Designing a nanobody against a Rhizobium DUF982 protein

A surface that mixes leucines with arginines and lysines poses an awkward chemical problem. Its greasy side chains favor burial, while its charged groups need water or a polar partner. Such was the largely helical site on this target, a DUF982 domain-containing protein from an unclassified Rhizobium.

Target sequence: MDKNYWPDPVALKLPELGIRTVENTYDAAAYLMEEWPVDHGEAYDRALRMCLLSIRGKKQPATARRAFIDAANEAHIHIKLAA

Starting nanobody: QVQLAETGGGLVQPGGARTLSCAASESISSLDAVGWYRQAPGKPRELVAEIFSDGVTLYGDSLKGRFTISRDNAANTVNLQMNNLAPEDTALYYCNAFLSEGDDEYDYWGQGTQVTVSS

Folding the sequences together gives this model.
Amino acid sequence: MDKNYWPDPVALKLPELGIRTVENTYDAAAYLMEEWPVDHGEAYDRALRMCLLSIRGKKQPATARRAFIDAANEAHIHIKLAA
Amino acid sequence: QVQLAETGGGLVQPGGARTLSCAASESISSLDAVGWYRQAPGKPRELVAEIFSDGVTLYGDSLKGRFTISRDNAANTVNLQMNNLAPEDTALYYCNAFLSEGDDEYDYWGQGTQVTVSS
Repeated sequence: MDKNYWPDPVALKLPELGIRTVENTYDAAAYLMEEWPVDHGEAYDRALRMCLLSIRGKKQPATARRAFIDAANEAHIHIKLAA
Repeated sequence: QVQLAETGGGLVQPGGARTLSCAASESISSLDAVGWYRQAPGKPRELVAEIFSDGVTLYGDSLKGRFTISRDNAANTVNLQMNNLAPEDTALYYCNAFLSEGDDEYDYWGQGTQVTVSS
């Protein structure tokens, strides 16, 4: 779990899946593409772009994590961040 | 500093097809992503399709599999093939290019090309 790992995981409450903990950029991208519960907005589009660029080494995992949190907030998904 | 020029817009009958083309002033292989966005009157701009430098493609939710993005390196264009067009596809279509250099992010936008599907 090299350069895509998130030291501070993000917990989400997804409508159909319940609580999920996201610990890396690859899993975040998968949730965005496969399990997102609402229509896509601007924050979603940025999050997916940042995740894909981070997987390619063009962006830091922290950038992808922040963009993912912004997308969750846009979607009104309940999230809990590590302290 | 990257200039984008869209072509291929115009009036289309329902069920018709159209190809939009985006020409770039820089090599498209040097950009991290090139894609198409659209904006209908009174609505927010939305992603239609995006292709990354490694060939990965993304599509917006509302396309229902009718659109295909592709890259033509020889022509230095990114193309959007649109099939089975419907009135809800009427919008101004913008080419976007994205480049990331460390922490700096650059979005370049074309002027847009209008696609109008007659109702």

All structures and binding outcomes here were computed, and none was measured. Residues are numbered sequentially along each chain, with no antibody numbering scheme, and edits always refer to the binder.

Round 1. Asp54Gln+Leu58Val, placed in the starting design, shifted predicted binding favorably and became the current lead. In CDR2, Gln54 still lay against target Arg56 but gave up the salt bridge, while binder Asp32 formed one with that arginine. The shorter Val58 kept target Leu48 and released Leu52, which binder Val56 picked up. Neither edit could be credited alone.

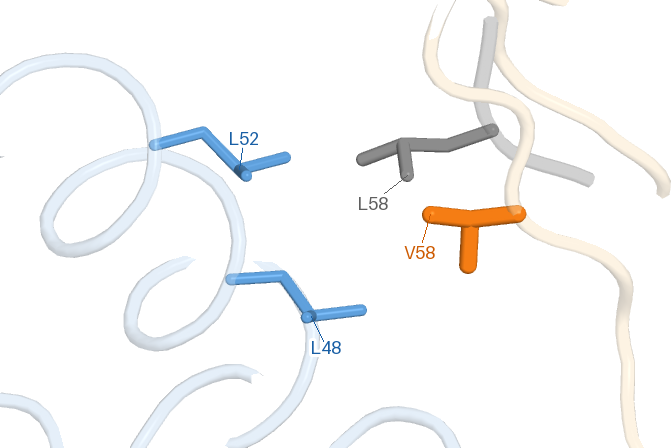
Leu58Val beside target Leu48 and Leu52, with the old side chain gray, the new one orange and target residues blue. In every panel, a dashed line is a polar contact in that particular model; a bond that most other predictions lack is treated as absent in the text.

Round 2. Val58Asn+Ser100Asp made for an essentially unchanged binder in the model. Asn58 added hydrogen bonds to target His40 and Asp45, and in CDR3, Asp100 turned a hydrogen bond with target Lys59 into a salt bridge. The cost of stripping water from these groups may have offset the gains. The lead stayed.

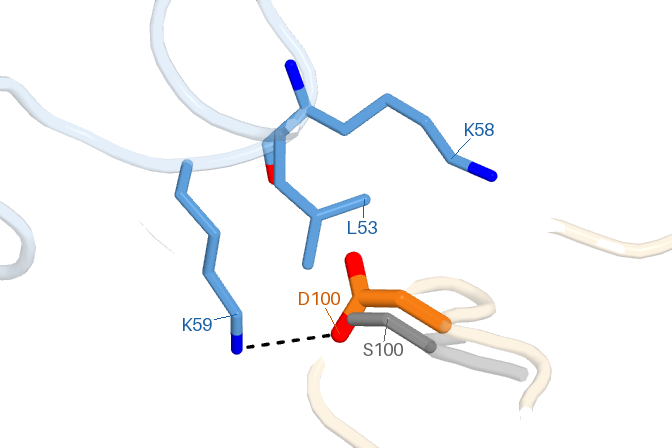
Ser100Asp with target Leu53, Lys58 and Lys59.

Round 3. After Phe52Tyr, modelled binding moved sharply downward from the current lead. The CDR2 phenylalanine had rested against target Arg49 and Leu52, whereas the variant could not be placed reliably. Perhaps the added hydroxyl found neither room nor a partner there.

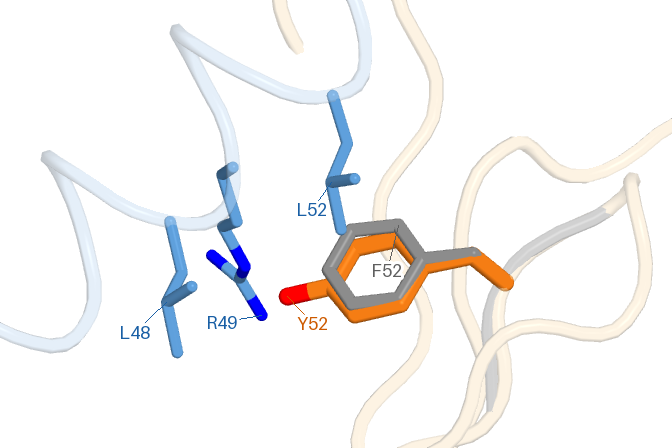
Phe52Tyr laid onto the earlier pose, with target Leu48, Arg49 and Leu52.

Round 4. Phe52His+Tyr59Leu+Asp107Leu was expected to weaken the complex greatly. The binder adopted a different pose, with His52 against target Arg66, Ile69 and Asp70, and Leu59 bonding backbone to backbone with target Leu81. Leu107 lacked the aspartate's salt bridge to target Arg49. Losing both a hydrophobic ring and a charge may have unseated the original pose.

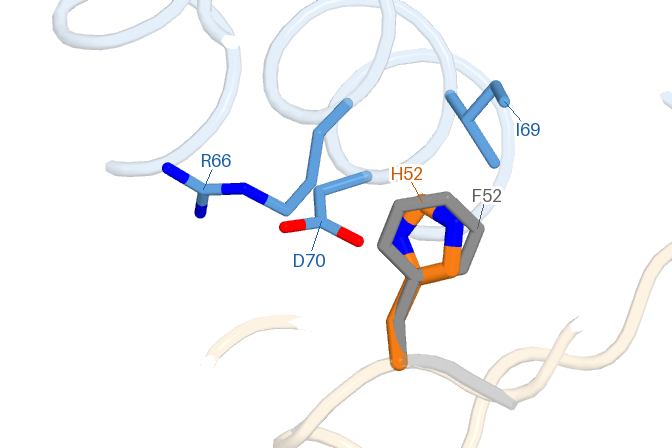
Phe52His with target Arg66, Ile69 and Asp70, the old binder laid onto the new pose.

Round 5. Relative to the current lead, Phe52Trp+Asp107Pro weakened the predicted association. Trp52 kept the phenylalanine's partners and also reached target Leu53. Pro107, in CDR3, gave up the salt bridge to target Arg49 and found no lasting replacement. That loss, or proline's backbone constraint, was a plausible cause.

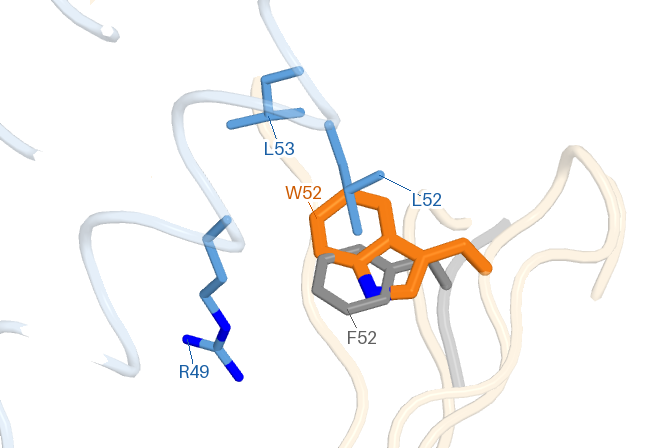
Phe52Trp with target Arg49, Leu52 and Leu53.

Round 6. For the Asp107Asn variant, predicted affinity stayed about level. The amide hydrogen-bonded to target Arg49 in place of the salt bridge, suggesting that a neutral polar partner sufficed here. The lead kept its aspartate.

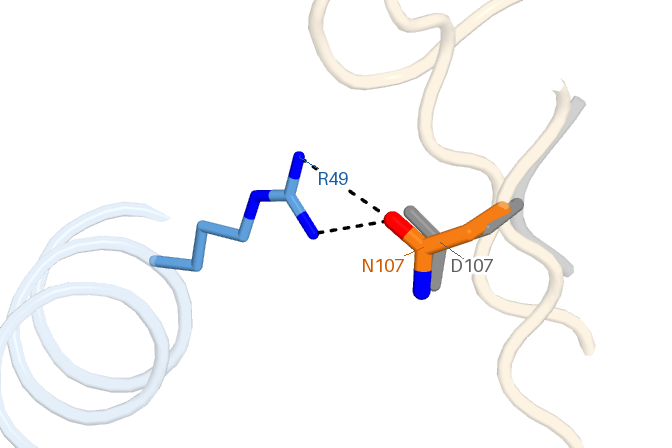
Asp107Asn with target Arg49.

Round 7. Gln54Asp+Ser100Asp, placed in the current lead, shifted computed binding unfavorably. The new aspartates formed salt bridges with target Arg56 and Lys59, respectively. However, binder Asp32 lost its hold on target Arg56 and Leu53, binder Val56 left target Leu52, and position 100 lost its backbone hydrogen bond to target Lys58. The new charge pairs apparently did not cover those losses.

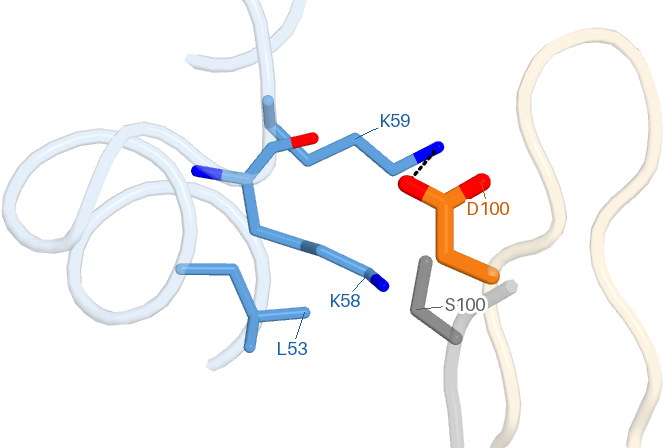
Ser100Asp with target Leu53, Lys58 and Lys59.

Round 8. Phe52Trp alone made for a binder predicted to be about as good, and was not kept. The larger ring again reached target Leu53, while binder Phe98 lost target Met50 and binder Ser100 lost its hydrogen bond to target Lys59. With tryptophan tolerated, the setback in round 5 pointed toward Asp107Pro.

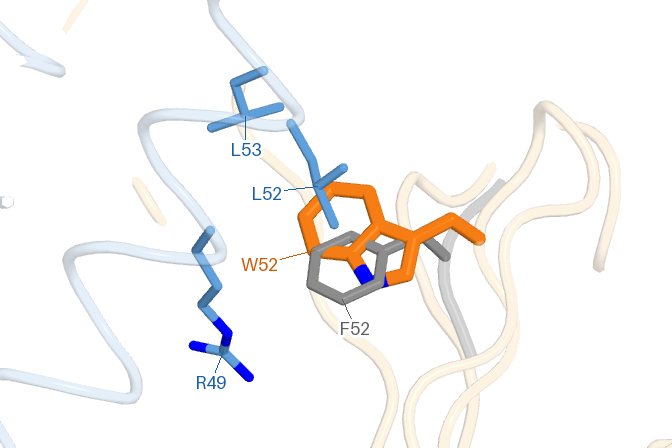
Phe52Trp with target Arg49, Leu52 and Leu53.

Round 9. Per the model, binding after Phe98Trp moved downward. Both rings at this CDR3 position lay against target Arg49, Met50 and Leu53, so the contacts did not explain the decline. The bulkier indole may simply have fitted less comfortably.

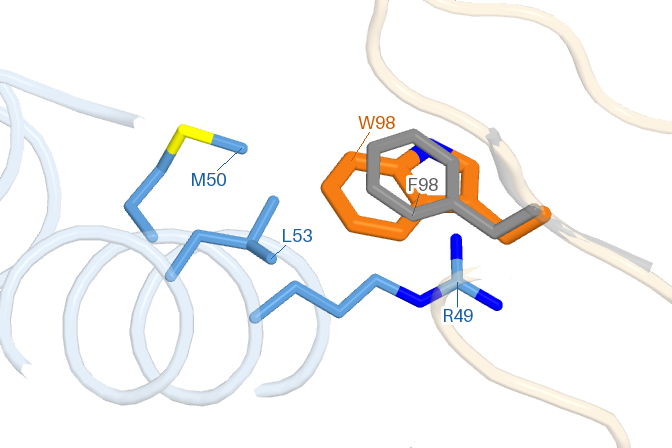
Phe98Trp with target Arg49, Met50 and Leu53.

Round 10. Phe98Ala was expected to weaken the complex severely. No trustworthy bound arrangement emerged, probably because a methyl group could not replace the ring's cover over target Arg49, Met50 and Leu53.

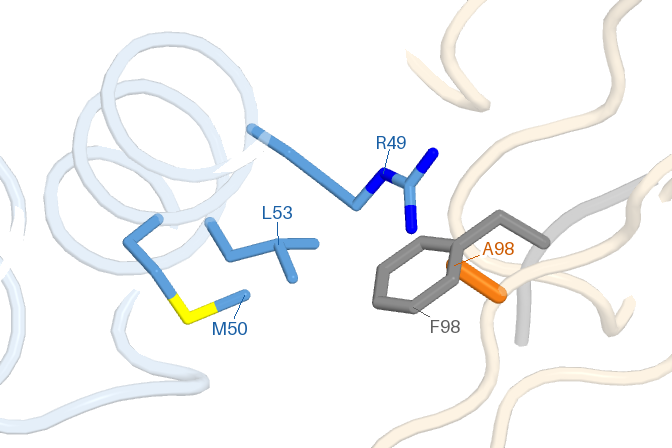
Phe98Ala with target Arg49, Met50 and Leu53.

Round 11. Asn96His+Phe98Leu greatly weakened the modelled association relative to the current lead. In CDR3, Asn96 had hydrogen-bonded to target Arg49, but histidine only grazed it, and binder Glu50 lost its salt bridge to the same arginine. Leu98 kept target Arg49 and Leu53 but not Met50. Disruption of the arginine's polar partners was a likely cause, though the edits were not separated.

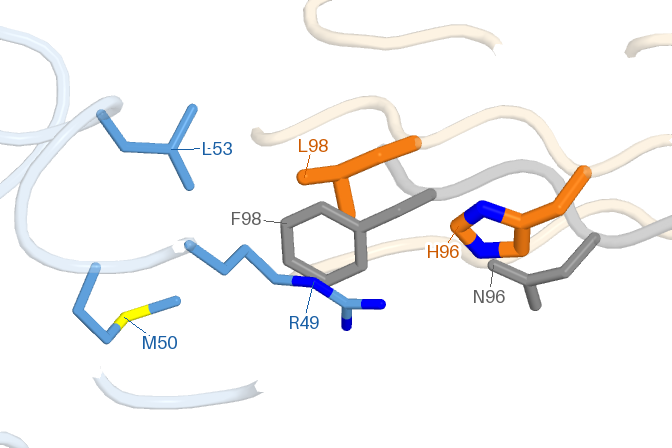
Phe98Leu and Asn96His with target Arg49, Met50 and Leu53.

Round 12. For the Ala33Val variant, predicted affinity rose, making it the current lead. The CDR1 alanine had made no persistent contact, whereas valine reached target Arg49. Arginine has a hydrocarbon stem below its charged tip, and the extra methyl groups plausibly filled space beside it, outweighing a few contacts lost elsewhere.

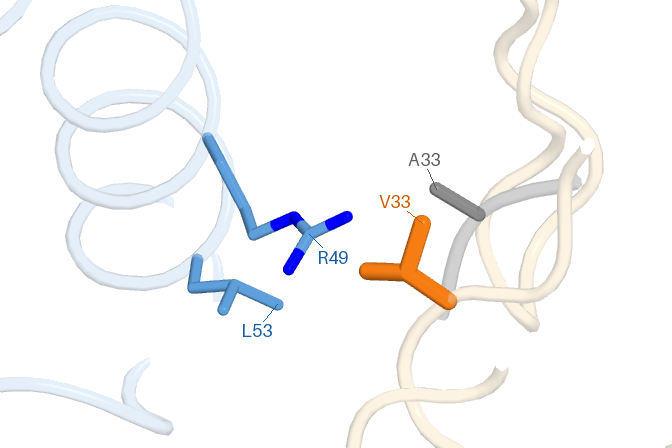
Ala33Val with target Arg49 and Leu53.

Round 13. Gln54Asp+Val56Phe shifted predicted binding favorably and was carried forward. Asp54 restored its salt bridge to target Arg56. Also in CDR2, Phe56 settled against target Leu52, which valine had only brushed, and binder Val33 now reached target Leu53. Since Gln54Asp had been part of a setback in round 7, its value may have depended on the accompanying hydrophobic contact.

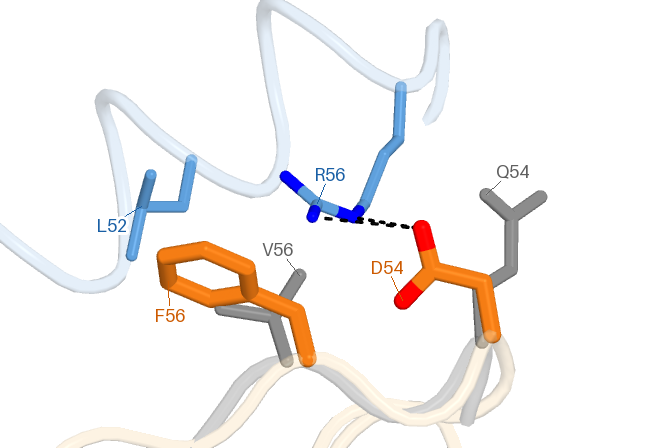
Gln54Asp and Val56Phe with target Leu52 and Arg56.

Round 14. Ser100Ala+Glu105Leu made for a much worse binder in the model, with no dependable placement on the target. Ser100 had hydrogen-bonded to target Lys59, and Glu105 had formed salt bridges with target Arg46 and Lys59. Removing both polar groups from CDR3 probably left this basic patch poorly matched.

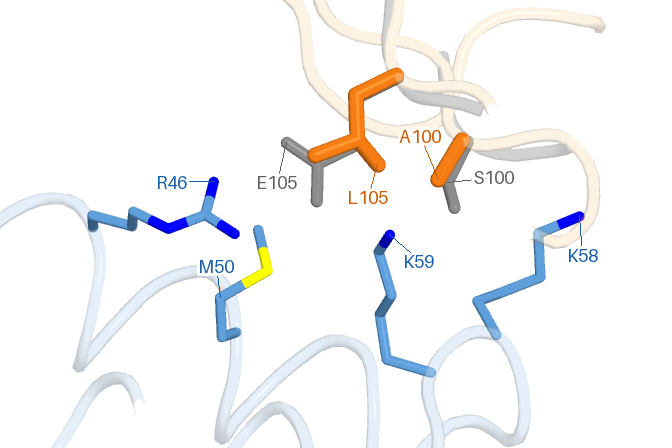
Glu105Leu and Ser100Ala laid onto the earlier pose, with target Arg46, Met50, Lys58 and Lys59.

Round 15. After Val58Leu+Gly102Asn, computed binding moved neither clearly up nor down, and the lead stood. Leu58 regained target Leu52, perhaps redundantly now that binder Phe56 covered it. Asn102 made no stable contact, where glycine had scarcely met target Lys59.

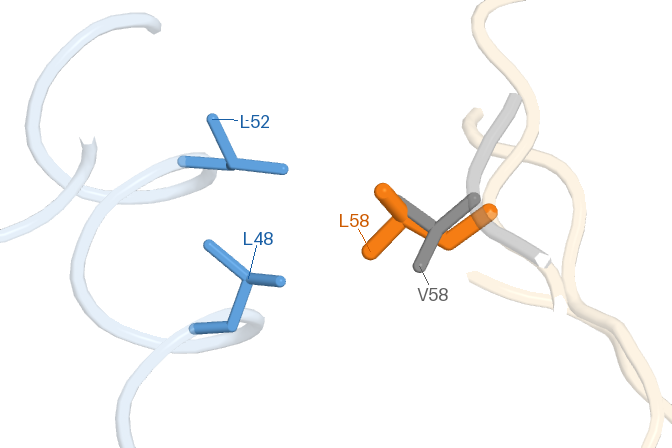
Val58Leu with target Leu48 and Leu52.

Round 16. Phe52Leu+Phe98Val was expected to weaken the complex substantially. The binder's new leucine touched target Leu52 and Arg56 but left Arg49 and Leu53, while Val98 hardly reached target Arg49. Shrinking both rings together seemingly uncovered the middle of the site.

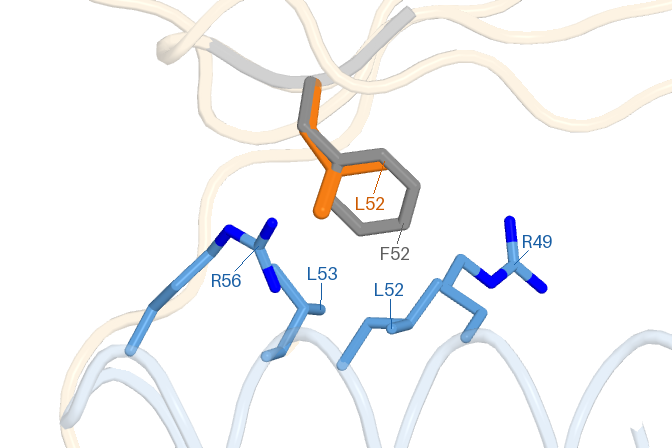
Phe52Leu with target Arg49, Leu52, Leu53 and Arg56.

Round 17. Relative to the current lead, Phe98Leu+Ser100Val+Gly102Ser strengthened the predicted association and was kept. Leu98 retained only target Arg49. Val100 gave up serine's hydrogen bond to target Lys59 but lay against both Lys58 and Lys59, with a backbone hydrogen bond to Lys58. Ser102 had no lasting partner, while binder Asp103 gained a backbone hydrogen bond to target Lys59. A better-seated CDR3 may have offset the smaller side chain at 98, though no edit was isolated.

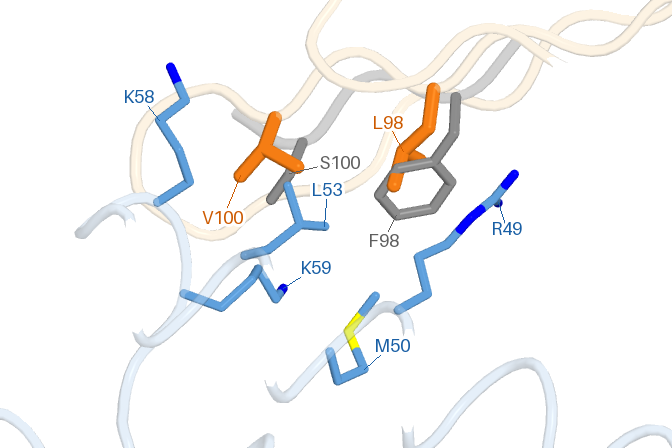
Phe98Leu and Ser100Val with target Arg49, Met50, Leu53, Lys58 and Lys59.

That design was the best overall, with a confidently modelled interface and predicted binding far better than the start. It carried Ala33Val+Val56Phe+Leu58Val+Phe98Leu+Ser100Val+Gly102Ser, with position 54 back at aspartate.

Final nanobody: QVQLAETGGGLVQPGGARTLSCAASESISSLDVVGWYRQAPGKPRELVAEIFSDGFTVYGDSLKGRFTISRDNAANTVNLQMNNLAPEDTALYYCNALLVESDDEYDYWGQGTQVTVSS

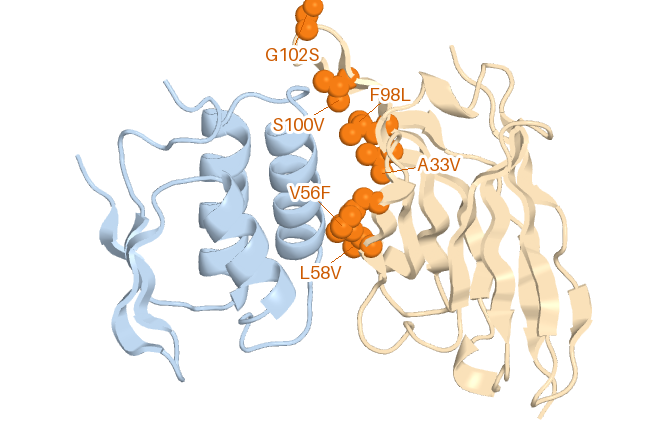
The final complex, with the target pale blue, the binder pale orange and side chains that differ from the start as orange spheres.

The predictions favored a binder that met both halves of target Arg49's chemistry, with polar partners from Tyr37, Glu50 and Asn96, and nonpolar cover from Val33, Phe52 and Leu98. Binder position 52 preferred phenylalanine or tryptophan, and 98 was served by phenylalanine or, in the final CDR3, leucine. Binder Phe56 and Val58 covered target Leu52 and Leu48.

Around that core, the favored design paired acids with target bases: Asp32 with Lys58, Asp54 with Arg56, Asp103 with Lys59, and Glu105 with Arg46 and Lys59. Binder Val100 lay along the two lysines, whereas aspartate there brought no net gain in the pairs tried.

The predictions argued against tyrosine at binder position 52 and against alanine or tryptophan at 98. On the less direct evidence of combined edits, they also disfavored histidine at 96, proline at 107, shrinking 52 and 98 together, and removing the polar groups at both 100 and 105.